# Reshaping a Helical Minibinder Against a Response Regulator

The target is a response regulator from *Natrinema*, a member of a family of signalling proteins typically switched by phosphorylation. The binder is a 94-residue helical minibinder. Both the structures and the outcomes below come from computation, not measurement; they are plausible but untested.

Target sequence: MTDSHPVEALLIDPNPEHVRIFFEALENEKIASRIHAVSSGGEALDFLHRRGEYSDAVQPNLILLDIDLPEMDGHRLLEDLIADPDLEGVPVIVLSGSNEAERVARSYELRANAYVQKPVESAAFIDIVRSFEDFWLEIVRLPPSEPEDGEHP

Starting design: SIIREYIKRALKIMKKILDSLKDKSLDGIPDMLEYLIDNIDDVSVDEFDELIELVDENRSDIAEEFEKNGVSDKDAFRFFYGVDLMREFVRKLR

Structure prediction before any mutation:
Amino acid sequence: MTDSHPVEALLIDPNPEHVRIFFEALENEKIASRIHAVSSGGEALDFLHRRGEYSDAVQPNLILLDIDLPEMDGHRLLEDLIADPDLEGVPVIVLSGSNEAERVARSYELRANAYVQKPVESAAFIDIVRSFEDFWLEIVRLPPSEPEDGEHP
Amino acid sequence: SIIREYIKRALKIMKKILDSLKDKSLDGIPDMLEYLIDNIDDVSVDEFDELIELVDENRSDIAEEFEKNGVSDKDAFRFFYGVDLMREFVRKLR
Repeated sequence: MTDSHPVEALLIDPNPEHVRIFFEALENEKIASRIHAVSSGGEALDFLHRRGEYSDAVQPNLILLDIDLPEMDGHRLLEDLIADPDLEGVPVIVLSGSNEAERVARSYELRANAYVQKPVESAAFIDIVRSFEDFWLEIVRLPPSEPEDGEHP
Repeated sequence: SIIREYIKRALKIMKKILDSLKDKSLDGIPDMLEYLIDNIDDVSVDEFDELIELVDENRSDIAEEFEKNGVSDKDAFRFFYGVDLMREFVRKLR
């Protein structure tokens, strides 16, 4: 139990109703305590760089980015997040109200790990968060594939 | 090594997702995955980097194939995150 890898997610979403829906879904599944929300790209950068009110922020291990940001180019933010060496290995899931082919292609070319069209249903959102946690455990926590002779429960 | 075992597990998940596709013409990626899995203990570190680069050069095409074949957002995420984890593990092999 001391060896858990809890989700520490940063949700970057300017829509307070969508944020509320996400937290309600996560609370019902008892994982809401590890999601941190900011409403703009500027706040996201302050959070990630521990500036101002975010000086004590925990480094996230998952980023959920609404690419449709007001007053900032969301694809430019995505590019900056992926290029940041302090965030290497932190997956970025892009959320968007649009499923336009150019936006999807550009997001993946900038190395987004997924592109999910909004509105995101609660079950789909929970699937994404749980699949991140489970996938890590599948890779790191499983016994080696070369079993030794002898029993080790 | 334990790192190569982690890489093998990531490769297997990625391959399983690609095996669900009807058309495996993704620029040799499925063949390279199979080769690396089958030879995990013998391949050079640079060969893992070759797969990573090949995926990165084709990300939008791979994502398009996933959409065409009804691959879930969850499985698309697992494929691309597998690449990220492999990149991290390959760095540790050096």

Three of the binder's helices meet the target. Helix 1 lies by the target's Ile139, Val140 and the loop after them, where the side chains of Glu5 and Arg9 hydrogen-bond to backbone. Helix 3 sits by the target's Tyr108 and Arg111, with Arg59 bonding to the backbone of Tyr108 and Ala112. Helix 4 supplies Phe77, Phe80 and Tyr81, which cover target residues including Pro91, Asn113, Phe132 and Phe135. Around them, Asp84 bonds to Asn113, and Asp56, Arg78 and Arg91 form salt bridges with Arg111, Glu138 and Glu88. This design is the first parent.

## Trial 1

The substitutions were Glu5Ser/Arg9Gln on helix 1, Ser60Glu on helix 3 and Asp73Thr on helix 4. The variant scored level with the parent, which was kept. Ser5 and Gln9 lost the hydrogen bonds to target backbone, though Gln9 still touched Ile139. Glu60 came near the target's Glu109, a like charge. Thr73 gained contact with Ile128, which may have offset part of the loss.

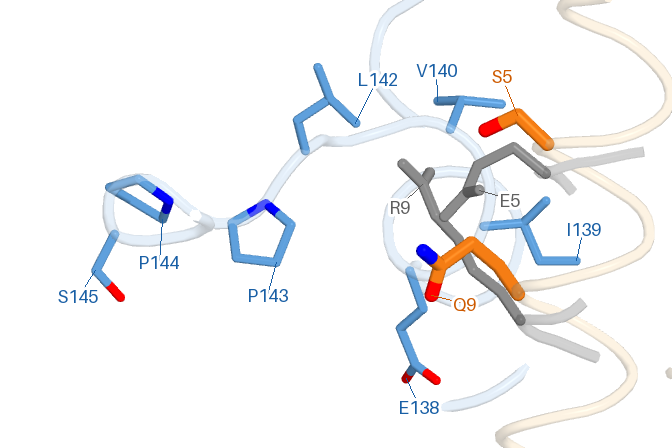
Arg9Gln and Glu5Ser near target residues Ile139, Leu142, Pro143 and Ser145; old side chains are gray, new ones orange and target residues blue. Throughout, dashed lines are the polar contacts of just the one model drawn; the description keeps to bonds found in a majority of the models.

## Trial 2

Four helix 4 substitutions came next: Lys74Ala, Glu88Thr, Phe89Leu and Arg91Lys. The score was again about the same, and the parent stayed. Ala74 left Ser131 for Asp127 and Ile128, while Leu89 lost Phe89's contact with Ile139. Lys91 kept the salt bridge with the target's Glu88, as its matching positive charge would suggest.

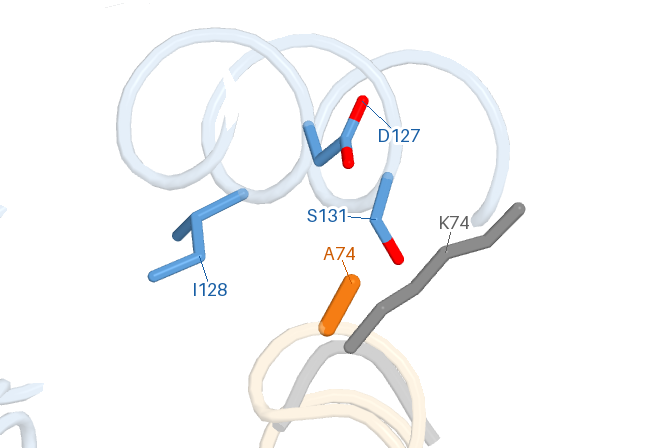
Lys74Ala beside target residues Asp127, Ile128 and Ser131.

## Trial 3

This trial joined Ile13Trp on helix 1, Glu67Ala on helix 3 and Arg78Ala/Phe80His on helix 4. It scored below the parent, which was retained. Trp13 reached both Phe135 and Ile139, and His80 kept Phe80's contacts with Tyr108 and Asn113. Ala78, however, lost the salt bridge with Glu138, and the unchanged Arg59 lost its bonds to target backbone. The lost polar contacts may have outweighed the added aromatic surface.

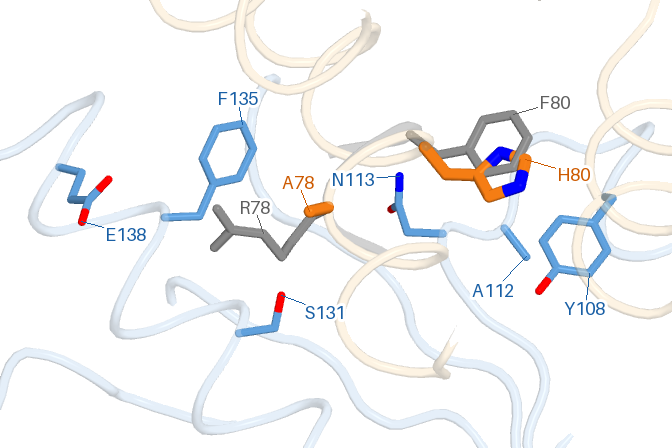
Phe80His and Arg78Ala, with target residues Tyr108, Asn113, Phe135 and Glu138.

## Trial 4

Arg59Lys on helix 3 was combined with Phe77Thr, Phe80Leu and Arg87Gly on helix 4. The variant is expected to be a much weaker binder, so the parent stood. In the parent, Phe77 filled a pocket lined by Pro91, Ile93, Asn113, Ala114 and Phe132. The variant's modelled pose was too uncertain to read new contacts from, but swapping a large aromatic for small, polar threonine there probably hurt.

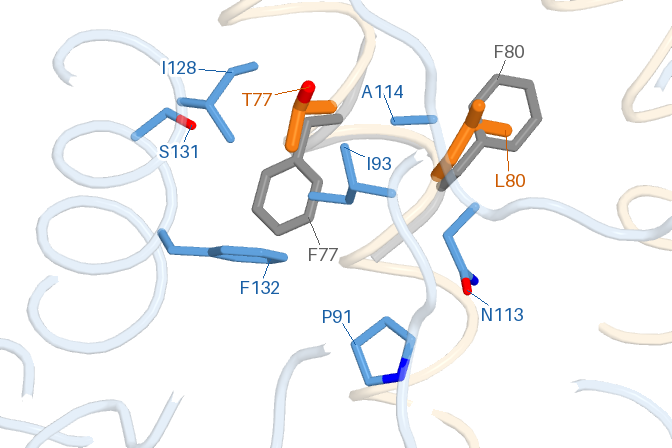
Phe77Thr and Phe80Leu, with target residues Pro91, Ile93, Asn113, Ala114 and Phe132.

## Trial 5

The substitutions were Arg59Glu on helix 3 and Ala76Ile/Gly82Ala/Asp84Gln on helix 4. The score fell far below the parent's, and the parent was kept. Glu59 still met Arg111 but lost both backbone hydrogen bonds that Arg59 had made. Ile76 and Ala82 added contacts with Tyr108 and Phe135, and Gln84 still bonded to Asn113 while also reaching the backbone of Val90. Reversing the charge at position 59 is a likely contributor, though not an isolated one.

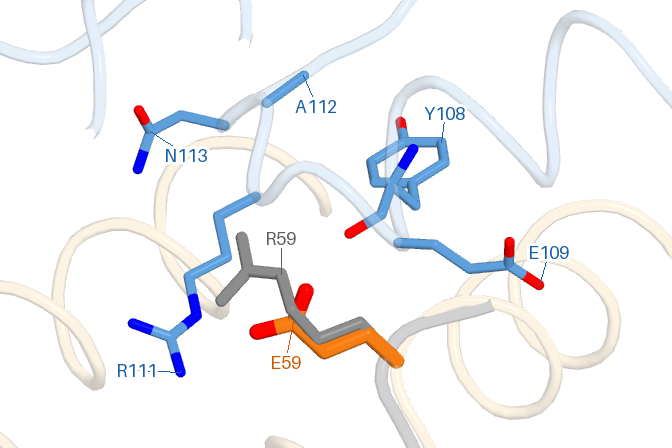
Arg59Glu near target residues Tyr108, Arg111 and Ala112.

## Trial 6

Arg9Ser on helix 1 was tried with Tyr81Gln, Asp84Asn and Arg91Val on helix 4. This variant, too, scored far below the parent, which remained in place. Ser9 lost Arg9's bonds to target backbone, and Val91, having no charge, could not keep the salt bridge with Glu88. Gln81 and Asn84 held most of the earlier contacts, so the contacts at those two positions do not account for the drop.

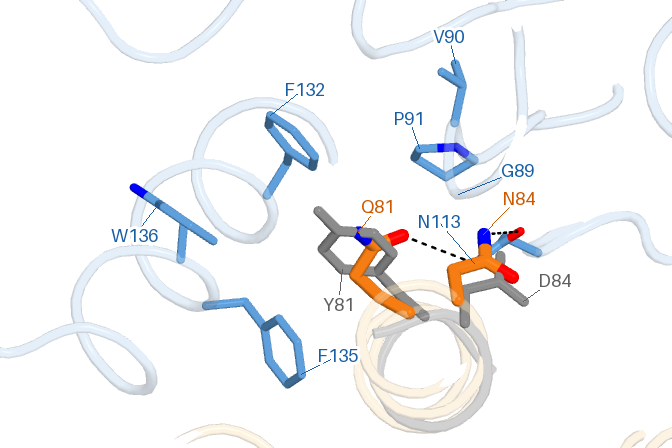
Tyr81Gln and Asp84Asn, with target residues Pro91, Asn113, Phe132 and Phe135.

## Trial 7

Asp41Leu, on helix 2 and away from the target, accompanied Phe80Leu, Tyr81Met and Asp84Phe on helix 4. A much weaker binder is expected, and the parent did not change. No settled pose emerged, so the new contacts are unknown. Two aromatic side chains and the charged partner of Asn113 were all replaced, and any of these losses could have contributed.

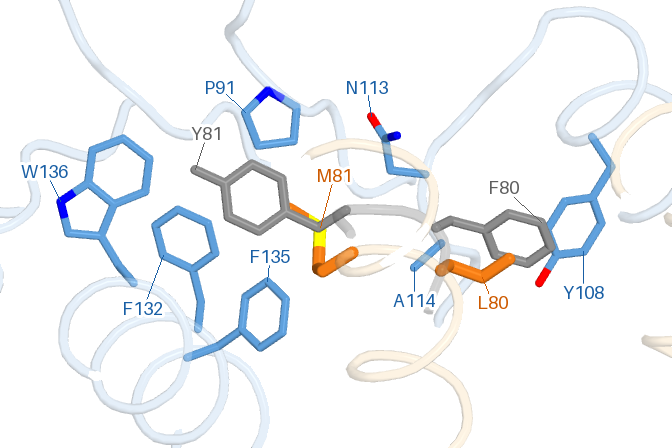
Tyr81Met and Phe80Leu, with target residues Pro91, Tyr108, Asn113, Phe132 and Phe135.

## Trial 8

Here Glu5Gly/Arg9Glu on helix 1 joined Tyr81Trp on helix 4. The score dropped far below the parent's; the parent was kept. Trp81 retained Tyr81's contacts and added Trp136 and the backbone of Gly89. On helix 1, by contrast, Gly5 touched nothing steadily and Glu9 lost the backbone bonds and most of its contact with Ile139. The damage may therefore lie mainly on helix 1.

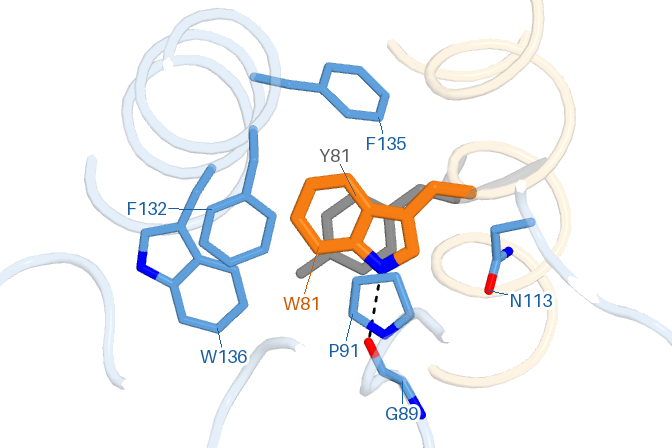
Tyr81Trp, with target residues Gly89, Pro91, Phe132, Phe135 and Trp136.

## Trial 9

The set was Ala63Asp on helix 3 with Asp84Phe, Glu88Asp and Arg91Met on helix 4. It scored far below the parent, which carried on. Ala63 had rested against Tyr108, Asp84 had bonded to Asn113 and Arg91 had paired with Glu88. The new pose was not reliable enough to show what replaced these contacts, but uncharged methionine cannot form Arg91's salt bridge.

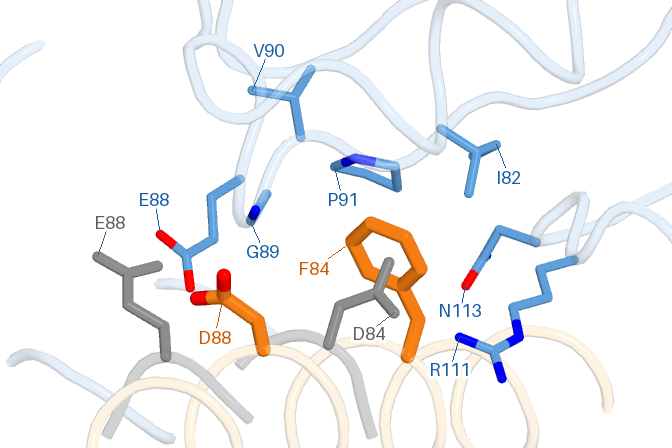
Asp84Phe and Glu88Asp, with target residues Glu88, Gly89, Val90 and Asn113.

## Trial 10

All three substitutions fell on helix 4: Arg78Tyr, Asp84Val and Leu85Ile. The variant is predicted to bind far more weakly, and the parent was kept. Tyr78 moved to Ser131, giving up Phe135 and the salt bridge with Glu138. Val84 touched Gly89 instead of bonding to Asn113, and Ile85 exchanged Phe135 for Val140. The loss of two charged side chains is a plausible cause.

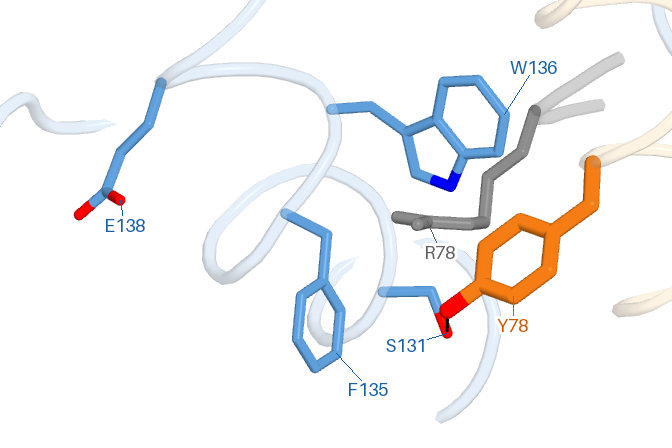
Arg78Tyr, with target residues Ser131, Phe135 and Glu138.

## Trial 11

Glu5Asp on helix 1 was paired with Phe77Trp and Arg87Phe on helix 4. The result scored far below the parent, which stayed. Asp5 met Pro144 rather than the backbone of Ser145. Trp77 lost Pro91, Ile93 and Asn113, shifting toward Ser131 and Phe135; the larger ring system may not fit the pocket that held phenylalanine.

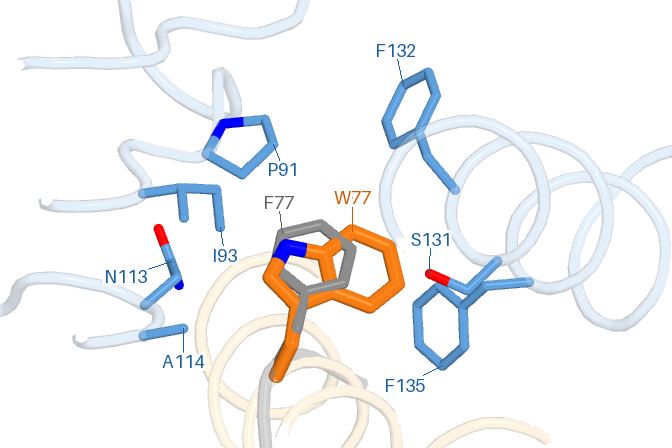
Phe77Trp, with target residues Pro91, Ile93, Asn113, Ala114, Ser131, Phe132 and Phe135.

## Trial 12

Tyr6Arg on helix 1 was combined with Asp73Phe and Glu88Lys on helix 4. This variant scored above the parent and replaced it, carrying all three substitutions forward. Arg6 kept Tyr6's contacts with Ile139 and Val140 and added a bond to the backbone of Val140. Phe73 settled against Ala114, Val116 and Ile128, where Asp73 had made almost no contact. Lys88 now lay against the target's Glu88, replacing a like charge with an opposite one. The gain belongs to the set; no single substitution was isolated.

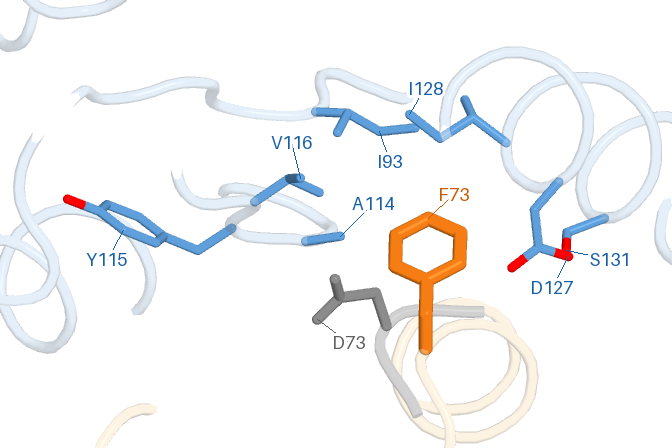
Asp73Phe, with target residues Ala114, Val116 and Ile128.

## Trial 13

On the new parent, Glu5Arg (helix 1), Ile40Phe (helix 2), Ser60Ala (helix 3) and Ala76Thr (helix 4) were tried together. The score rose above the parent's, and this variant became the parent. Glu5 no longer had a steady contact in that parent, whereas Arg5 reached Leu142 and formed a salt bridge with Glu148. Ala60 kept contact with Ala105 and Glu109 without Ser60's hydrogen bond. Phe40 remained off the target, and Thr76 changed little. The new charge pairing may have helped.

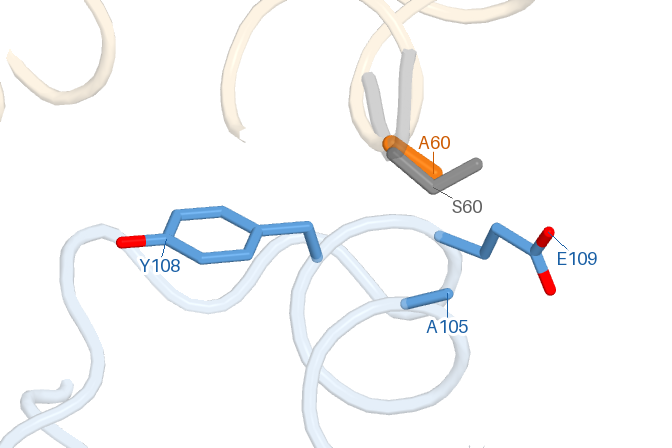
Ser60Ala, with target residues Ala105 and Glu109.

## Trial 14

The substitutions were Arg9Phe on helix 1, Ala60Pro on helix 3 and Phe77Met/Asp84Lys on helix 4. The score was far below the parent's, and the parent was kept. With no dependable pose, the new contacts cannot be read. Proline tends to disrupt helices, so Ala60Pro may have disturbed helix 3, but three other contact positions changed too.

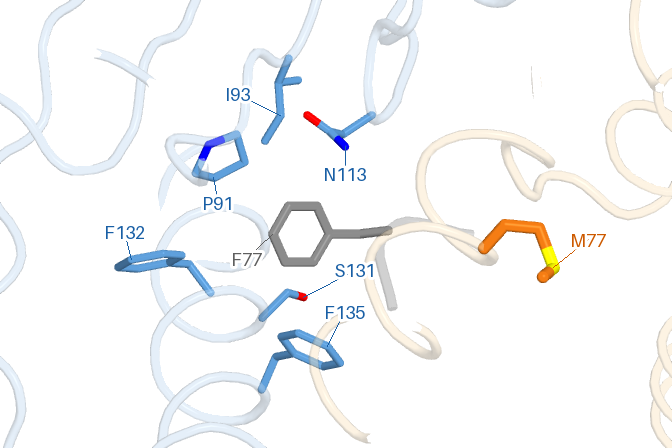
Phe77Met laid onto the earlier design's pose, with target residues Pro91, Ile93, Asn113, Ser131 and Phe132.

## Trial 15

Ser1Tyr, in the loop at the start of the chain, joined Ala10Tyr on helix 1 and Arg78Leu on helix 4. The variant scored below the parent, which held its place. Tyr10 gained contact with Ile139, and Leu78 stayed against Phe135 but, being uncharged, lost the salt bridge with Glu138. Arg5's salt bridge with Glu148 disappeared as well. Losing these charge pairs probably cost more than Tyr10 added.

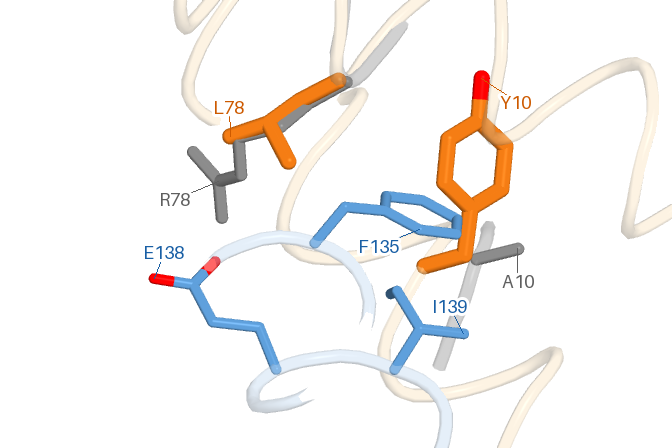
Arg78Leu and Ala10Tyr, with target residues Phe135, Glu138 and Ile139.

## Trial 16

Arg5Tyr on helix 1 was tried with Lys74Tyr/Leu85Met on helix 4. No real change in score followed, and the parent stayed. Tyr5 gave up the salt bridge with Glu148 but bonded to the backbone of Arg141 and touched Pro143. Tyr74 exchanged Lys74's salt bridge with Asp134 for a hydrogen bond, and Met85 reached Gly89 and Trp136 as well as Phe135. New contacts may have balanced the lost charge pairs.

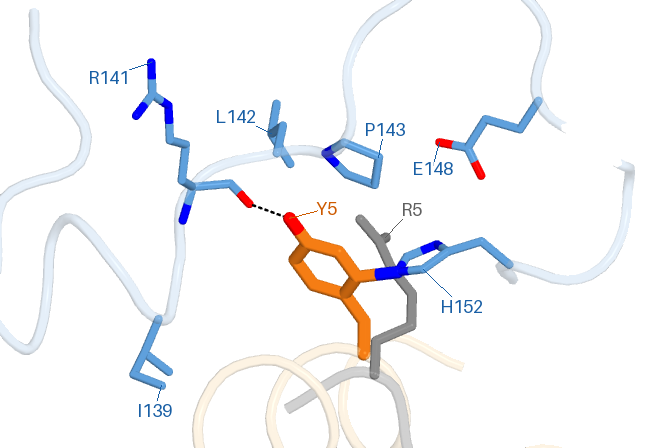
Arg5Tyr, with target residues Arg141, Leu142, Pro143 and Glu148.

## Trial 17

Asp56Ser/Arg59Gln on helix 3 came with Leu85Met/Arg91Gln on helix 4. The variant is expected to be a far weaker binder, so the parent was retained. Ser56 lost the salt bridge with Arg111, Gln59 lost its contacts with Tyr108, Arg111 and Ala112, and Gln91 lost the salt bridge with Glu88. Removing three charged side chains at once is the likeliest explanation, without showing which mattered most.

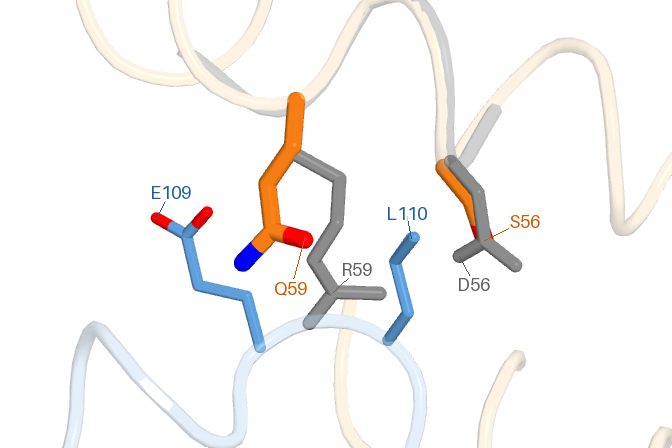
Arg59Gln and Asp56Ser, the old binder laid onto the new pose, with target residues Glu109 and Leu110.

## Trial 18

Ala60Gly on helix 3 was combined with Arg78Ala, Tyr81Thr and Gly82Ser on helix 4. The score matched the parent's closely, and the parent was kept. Gly60 and Ala78 made only slight contact, and the salt bridge with Glu138 was gone. Thr81 kept Pro91 and Phe135, lost Phe132 and gained a bond to Asn113. The contacts do not explain why so many losses cost so little.

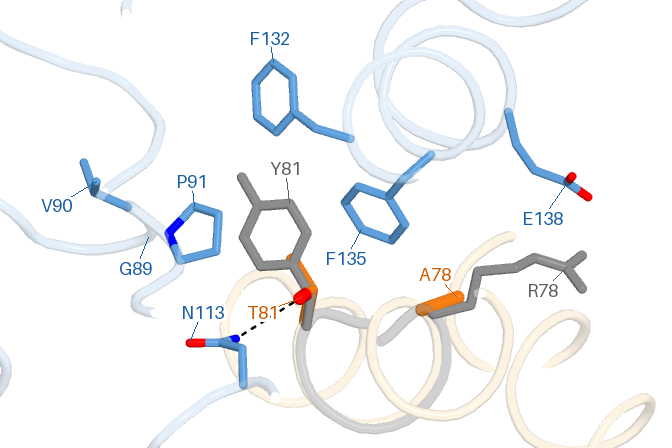
Tyr81Thr and Arg78Ala, with target residues Pro91, Asn113, Phe132, Phe135 and Glu138.

## The final design

The best design overall was the variant from Trial 13. It is expected to be a stronger binder than the start, from which it differs by Glu5Arg/Tyr6Arg/Ile40Phe/Ser60Ala/Asp73Phe/Ala76Thr/Glu88Lys.

Final design: SIIRRRIKRALKIMKKILDSLKDKSLDGIPDMLEYLIDNFDDVSVDEFDELIELVDENRADIAEEFEKNGVSFKDTFRFFYGVDLMRKFVRKLR

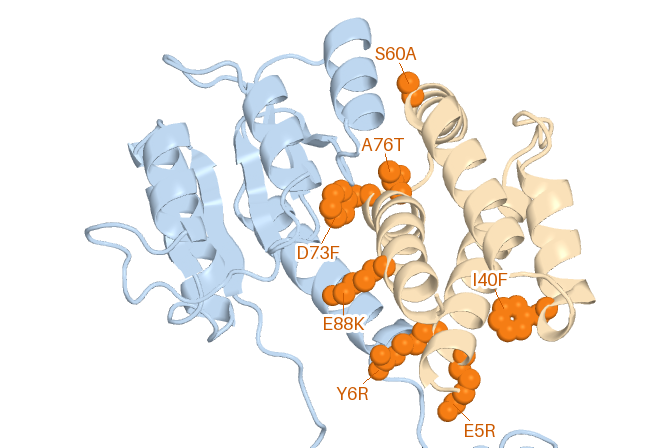
The whole final complex, target pale blue and binder pale orange, with the side chains that differ from the start as orange spheres.

## What this target wants from a binder

The predictions favor an aromatic core on helix 4. Phenylalanine at position 77 suits the pocket around Pro91, Ile93 and Phe132: threonine, tryptophan and methionine all appeared in far weaker sets. Phe80 also looks worth keeping, and Phe73 extends the core toward Val116 and Ile128. Tyr81 is less clear-cut, since threonine was tolerated in one set.

Around that core, charge matters. Every set that changed Asp84, even to asparagine or glutamine, scored far lower, as did every set that changed Arg59. Position 91 favors a positive charge facing Glu88; lysine was tolerated, while uncharged replacements came only in poor sets. Arg5 and Lys88 suit the acidic Glu148 and Glu88, although tyrosine at position 5 also held level. Arg78 seems more forgiving, because alanine there appeared in both a weaker set and a level one.

The predictions advise against negative charge at positions 9 and 59, proline at position 60, and trading Phe77 for a smaller or larger side chain. As most substitutions were tested in groups, these are preferences to test one at a time, not settled rules.